Side-chain chemistry at a nanobody interface with PilY2

The site considered here on PilY2, a type 4 fimbrial biogenesis protein from Pseudomonadota, posed a problem of mixed chemistry. Acidic and basic side chains lay alongside nonpolar ones, on strands bordered by loops. A binder covering such a surface has to displace water from polar groups while fitting the hydrophobic surface between them.

Target sequence: MKVLPMLLALAVPGLCWAEDPQTFEGAGVVFEVQVEKNLVDIDHRLYRLPNSTVRNGMPSLFQVKPGSVVSYSGTVSQPWSTITDIYIHKQMSEQELAEMIEKEQPRQDGEEQPR

Starting nanobody (VHH): QVQLVESGGGSVQAGGSLRLSCAASGNTSGIFLTGWFRQAPGKEREGVAALEWKGLIRYYADSVKGRFTVSLDNAKNTVYLQMNSLKPEDTALYYCAATFKPIYYLILPVGNYDYWGQGTQVTVSA

The predicted pose of the binder on its target:
């Protein structure tokens, strides 16, 4: 029965349409690594970091840690976009990371400055 | 309630470069994504690049990856598309578009964008 490749081609612009693959790139600071789930939090967004993403012969998942300043690229995917290349520019100390997190929150001293 | 105006289109020879600008005005503070789209004669409009304003995350169609770069000048509310190593296949009317809705998947489909510019022509000769 050879009827039906054409029917499948006609059925759906639905959830899977035939567009070019989407890639992304960004830079940020690693906040958390969930090794068991192959997830990394960069600037408060989760990304998939599969074991197939390697640098220097080792999965990058085992090289990044909280405070890693990274640049990354990959492909858009669900439920998390997938990082296929990641580079560690430097490693912030625990104190440096804590200071950065403090600056991300609203500061109250600016509202209370004496005049 | 945002207005978008493209500029920077023109004619170049293959291998050349152009920089397109998308100036946003009006209620710009809530823009989530600004995308660049193109439409060649006889073809459907397609997304080529997008920028997420918070975090400056950049998205690309595979066909332009490595040749096009999207960026934002937040002080001017202007998104740029730097187009390098241009090919005749890049000839099209280029549009910028914006959405206020958080979209983390399916970034480049036309239907996810609510506000559109009028377009600027890019022509790449062999």
């Amino acid at each position: 029965m050879k009827v039906l490749p054409m029917l499948l081609a006609l059925a759906v612009p639905g959830l899977c349409w035939a567009e070019d693959p989407q890639t992304f790139e960004g830079a940020g600071v690693v906040f958390e690594v969930q090794v068991e789930k192959n997830l990394v939090d960069i600037d408060h967004r989760l990304y998939r970091l599969p074991n197939s993403t390697v640098r220097n012969g080792m999965p990058s998942l085992f090289q990044v840690k909280p405070g890693s300043v990274v640049s990354y690229s990959g492909t858009v995917s669900q439920p998390w976009s997938t990082i296929t290349d990641i580079y560690i520019h430097k490693q912030m100390s625990e104190q440096e990371l804590a200071e950065m997190i403090e600056k991300e929150q609203p500061r109250q001293d600016g509202e209370e400055q004496p005049r | 309630q945002v207005q978008l105006v493209e500029s920077g289109g023109g004619s170049v020879q293959a291998g050349g470069s152009l920089r397109l600008s998308c100036a946003a005005s009006g209620n710009t503070s809530g823009i989530f994504l600004t995308g660049w789209f193109r439409q060649a004669p006889g073809k459907e409009r397609e997304g080529v690049a997008a920028l997420e304003w918070k975090g400056l995350i950049r998205y690309y169609a595979d066909s332009v990856k490595g040749r096009f770069t999207v960026s934002l000048d937040n002080a001017k509310n202007t998104v740029y598309l730097q187009m390098n190593s241009l090919k005749p296949e890049d000839t099209a009317l280029y549009y910028c578009a914006a959405t206020f809705k958080p979209i983390y998947y399916l970034i480049l489909p036309v239907g996810n964008y609510d506000y559109w510019g009028q377009g600027t022509q890019v022509t790449v000769s062999a």

Residues were numbered sequentially along each chain, without an antibody numbering scheme. Every structure and every effect on binding was predicted by computation, and none was measured. Each round altered the parent, meaning the best design up to that point.

In the starting model, the binder's CDR2 and the adjoining framework ran along target residues P21 to E25, joined to them by hydrogen bonds between the backbones. CDR3 reached target Q22, R45, S77 and Q78.

1. The swap Y59→W enlarged a CDR2 tyrosine that rested against target F24 and V76. The variant was predicted to bind far more weakly than the parent and was discarded. It could not be placed on the target with confidence, so its contacts were unknown. The indole may have been too bulky for a space that accommodated tyrosine.

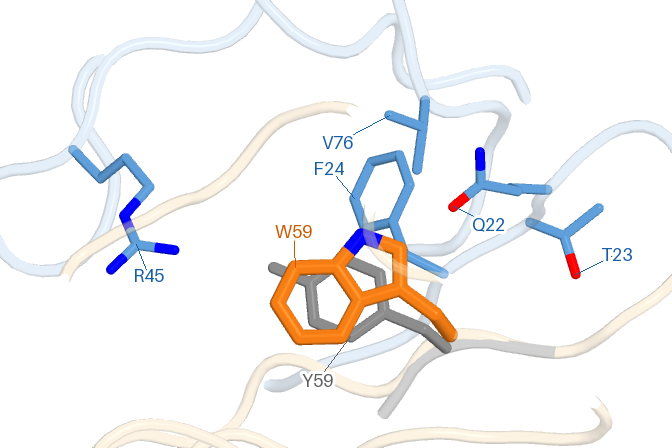
Y59→W laid onto the parent's pose, with the old side chain gray, the new one orange, and target Q22, T23, F24, R45 and V76 blue. Throughout, dashed lines are the polar contacts of just the one model drawn; the text follows the consensus of the predictions, so the two can differ.

2. Y59→L replaced the same ring, beside target F24 and V76, with a smaller, branched side chain. Predicted affinity fell steeply, and tyrosine stayed. Again no reliable binding arrangement emerged. Hydrophobicity alone seemed insufficient here, since both a larger and a smaller nonpolar residue had fared badly.

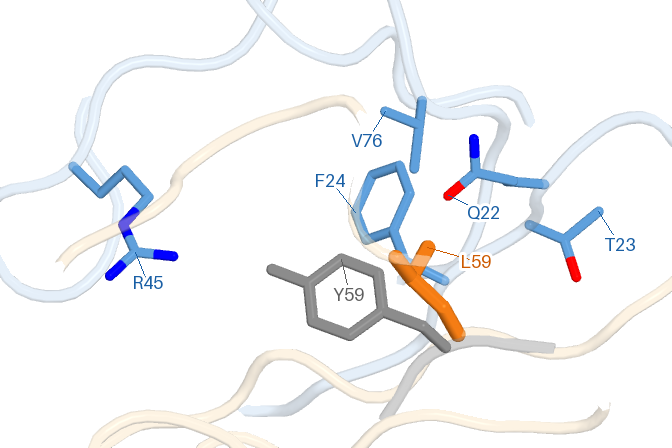
Y59→L superimposed on the parent's pose, near target F24 and V76.

3. In CDR3, L108→S exchanged a leucine that lay against target Q22 and hydrogen-bonded to it through the backbone. The swap was expected to hurt and was not kept. Serine only grazed Q22, and the hydrogen bond disappeared. The bulk of leucine probably helped to hold its own backbone in position.

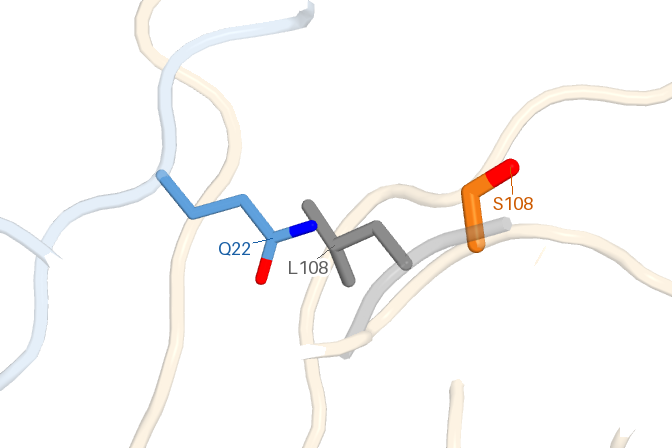
L108→S beside target Q22.

4. E52→Q removed the charge from a CDR2 glutamate that formed a salt bridge with target R45. This design was predicted to bind far worse, leaving the parent unchanged. Its placement on the target was uncertain. Because glutamine is nearly the same size as glutamate, the missing charge was the likeliest cause.

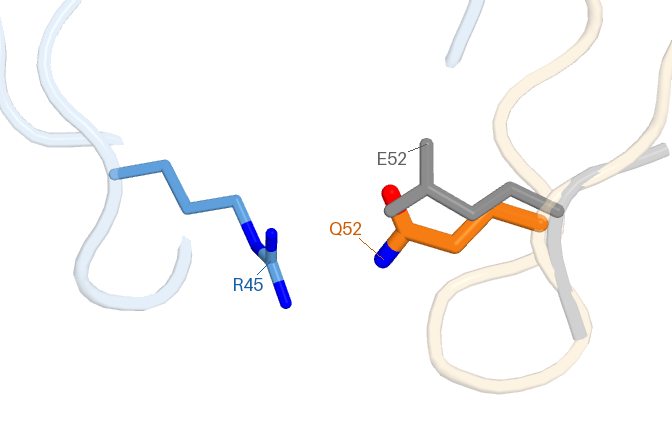
E52→Q with target R45.

5. R58→D reversed the charge of a CDR2 arginine that engaged target E25 through a salt bridge, close packing and a hydrogen bond between backbones. Predicted affinity dropped sharply, and the swap was rejected. No dependable complex was obtained, although a short, acidic side chain would plausibly both lose packing and repel E25.

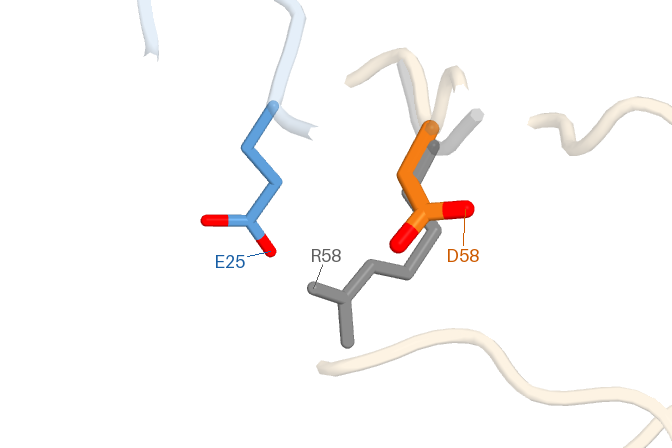
R58→D laid onto the parent's pose, next to target E25.

6. Y104→K put lysine in place of a CDR3 tyrosine that leaned on target R45. The variant was predicted to bind worse and was set aside. Lysine brought its positive charge close to R45, so a favorable contact between ring and arginine had probably been traded for repulsion.

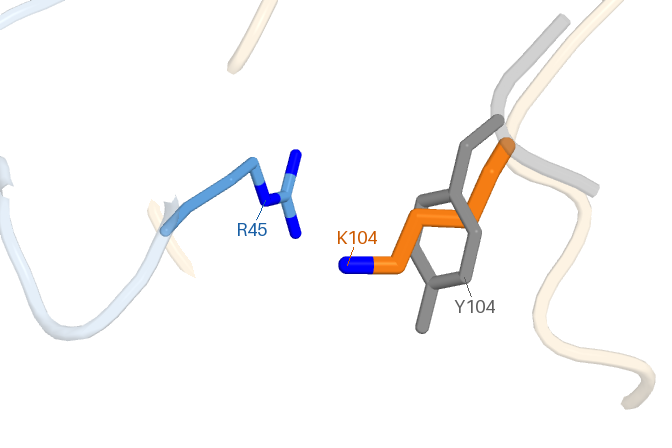
Y104→K near target R45.

7. R58→N substituted a neutral amide for the CDR2 arginine paired with target E25. Binding was predicted to be much weaker, and arginine was retained. As with aspartate, the model gave no trustworthy placement. Repulsion could not explain this case, which suggested that the position needed length, positive charge or both.

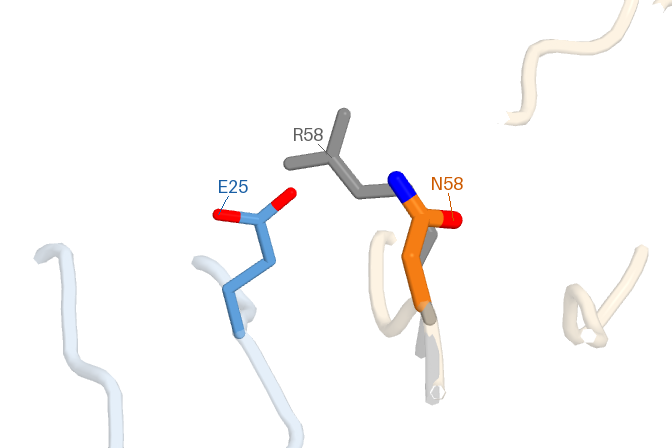
R58→N beside target E25.

8. G55→R added a long, basic side chain at a CDR2 position with no consistent target contact. Predicted affinity rose, and the variant became the parent. The arginine hydrogen-bonded to the backbone of target D43 and lay against target R45. These gains apparently outweighed both the nearness of like charges and the loss of a hydrogen bond from binder Y60 to target E25.

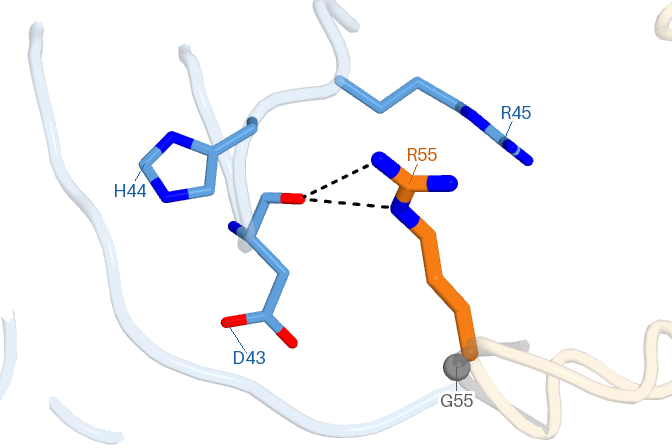
G55→R with target D43, H44 and R45.

9. Y105→L changed a CDR3 tyrosine that sat against target Q78. The design was predicted to bind far more weakly than the new parent and was dropped. Leucine still met Q78, so the contacts did not explain the loss. A flat ring may have suited this loop better than a branched chain.

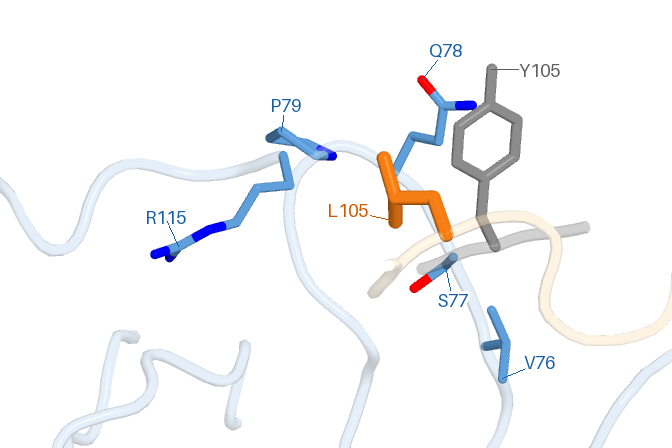
Y105→L near target V76, S77, Q78 and P79.

10. L106→N made polar a CDR3 residue that only brushed target E19 and Q22. The swap was expected to help and was carried forward with R55. Asparagine made similarly faint contact, now with target Q22 and V76, and no new bond accounted for the gain. An amide was perhaps better suited to a position so little covered by the target.

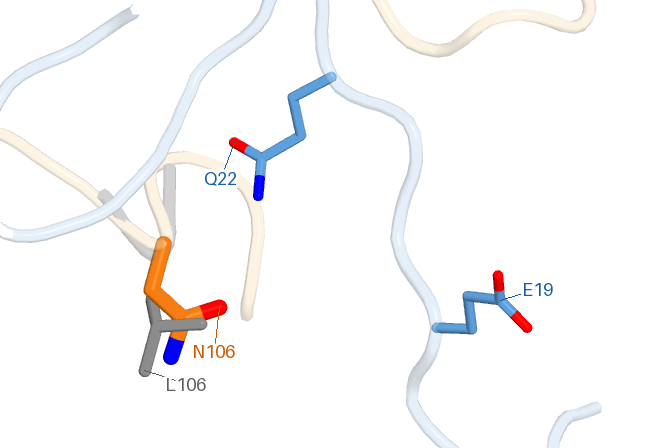
L106→N with target E19 and Q22.

11. In CDR1, F32→N replaced a phenylalanine in marginal contact with target R45. The variant was predicted to bind more tightly, and N32 joined R55 and N106 in the parent. Asparagine itself had no lasting contact with the target. However, binder P102 now met target G110, while binder Y104 settled against target E112 and hydrogen-bonded to its backbone. The benefit thus seemed indirect, possibly because removing the ring let CDR3 and the target's C-terminal segment approach each other.

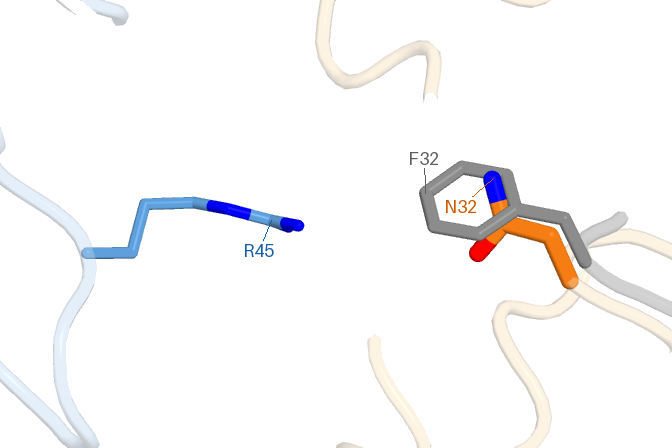
F32→N and target R45.

12. Y104→L altered the CDR3 tyrosine that by now touched target R45, E111, E112 and Q113 and bonded to the backbone of E112. Predicted affinity fell, so tyrosine remained. Leucine kept only a glancing contact with R45, and binder P102 parted from target G110. Together with the lysine result, this pointed to a preference for the aromatic ring.

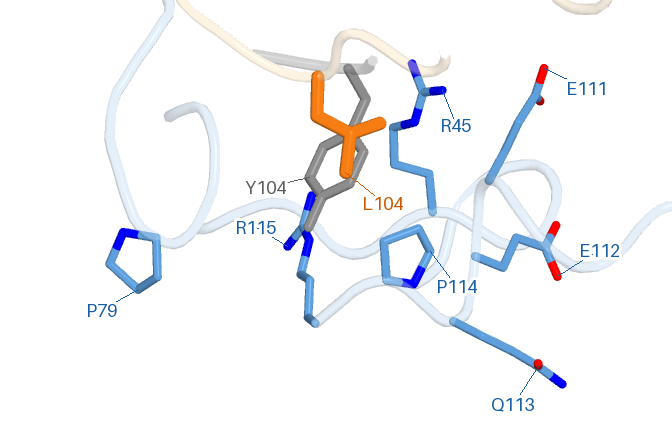
Y104→L among target R45, E111, E112 and Q113.

13. Y59→F removed only the hydroxyl from the CDR2 tyrosine lying on target F24 and V76. The swap was expected to hurt greatly and was not adopted. Phenylalanine preserved both contacts, while binder I57 gained packing with target R45 and binder N106 a hydrogen bond to target Q22. Yet binder Y104 lost its packing with target R45 and E111, as did binder P102 with target G110. Considered with tryptophan and leucine, this implied that both the shape and the hydroxyl of tyrosine mattered, although no specific bond explained the role of the hydroxyl.

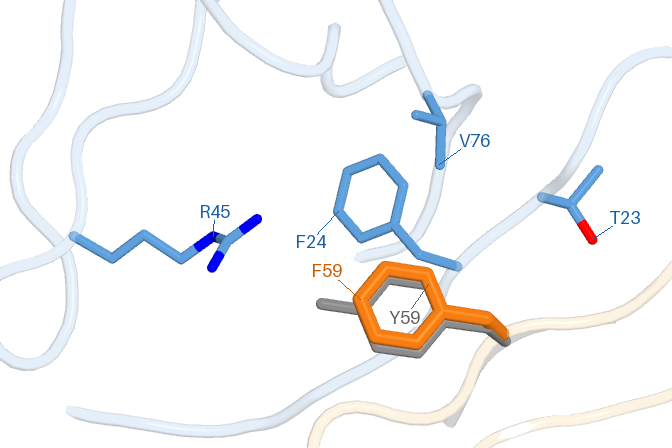
Y59→F with target T23, F24, R45 and V76.

14. R55→G restored the original CDR2 glycine. In the parent, the arginine bonded to the backbone of target D43, rested on target R45 and formed a salt bridge with target E111, while lying near the positive charges of target R45 and R107. The revertant was predicted to bind far worse, and R55 was kept. Glycine made no stable contact. Binder Y104 lost its packing on R45 and its bond to target E112, and binder P102 left target G110, although binder N106 gained a hydrogen bond to target Q22. The arginine had probably come to support the contacts with the C-terminal segment.

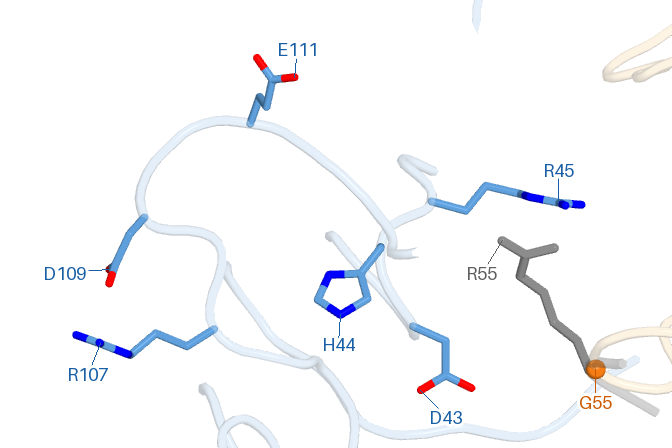
R55→G near target D43, R45, R107 and E111.

15. R58→K exchanged one basic residue for another at the CDR2 position salt-bridged to target E25. Predicted affinity was essentially unchanged, and the parent stood. Lysine maintained the packing and the backbone hydrogen bond with E25 but lacked the salt bridge. Given the aspartate and asparagine results, a long, positive side chain appeared to matter more than that particular ion pair.

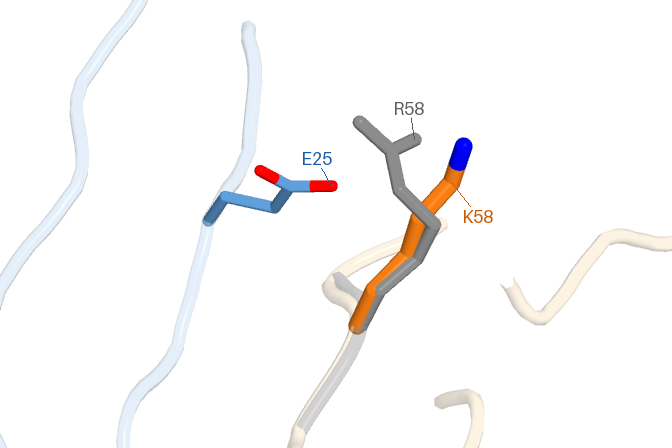
R58→K beside target E25.

The best design overall was F32→N/G55→R/L106→N. It was predicted to bind far better than the starting nanobody, and its interface was modelled with confidence.

Final sequence: QVQLVESGGGSVQAGGSLRLSCAASGNTSGINLTGWFRQAPGKEREGVAALEWKRLIRYYADSVKGRFTVSLDNAKNTVYLQMNSLKPEDTALYYCAATFKPIYYNILPVGNYDYWGQGTQVTVSA

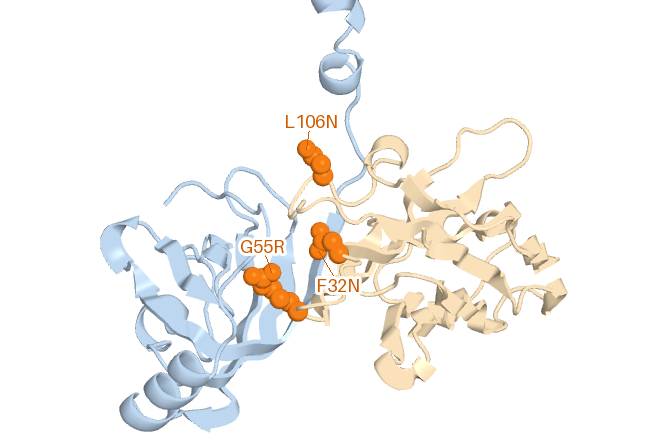
The whole final complex, with the target pale blue, the binder pale orange and the side chains of F32→N/G55→R/L106→N as orange spheres.

Taken together, the predictions favored a binder whose CDR2 and neighboring framework paired with the backbone of target P21 to E25. On the binder, they called for tyrosine at 59 against target F24 and V76, a negative charge at 52 facing target R45, and arginine or lysine at 58 beside target E25. Arginine at 55 extended the interface to target D43 and E111. In CDR3, they favored tyrosines at 104 and 105 and leucine at 108, whereas asparagine was preferred to the original hydrophobic residues at the peripheral positions 32 and 106. The swaps to avoid, by the same predictions, were neutralizing 52, placing short acidic or neutral residues at 58, trimming 55 or 108, and replacing the tyrosines at 59, 104 or 105, even with phenylalanine in the case of 59.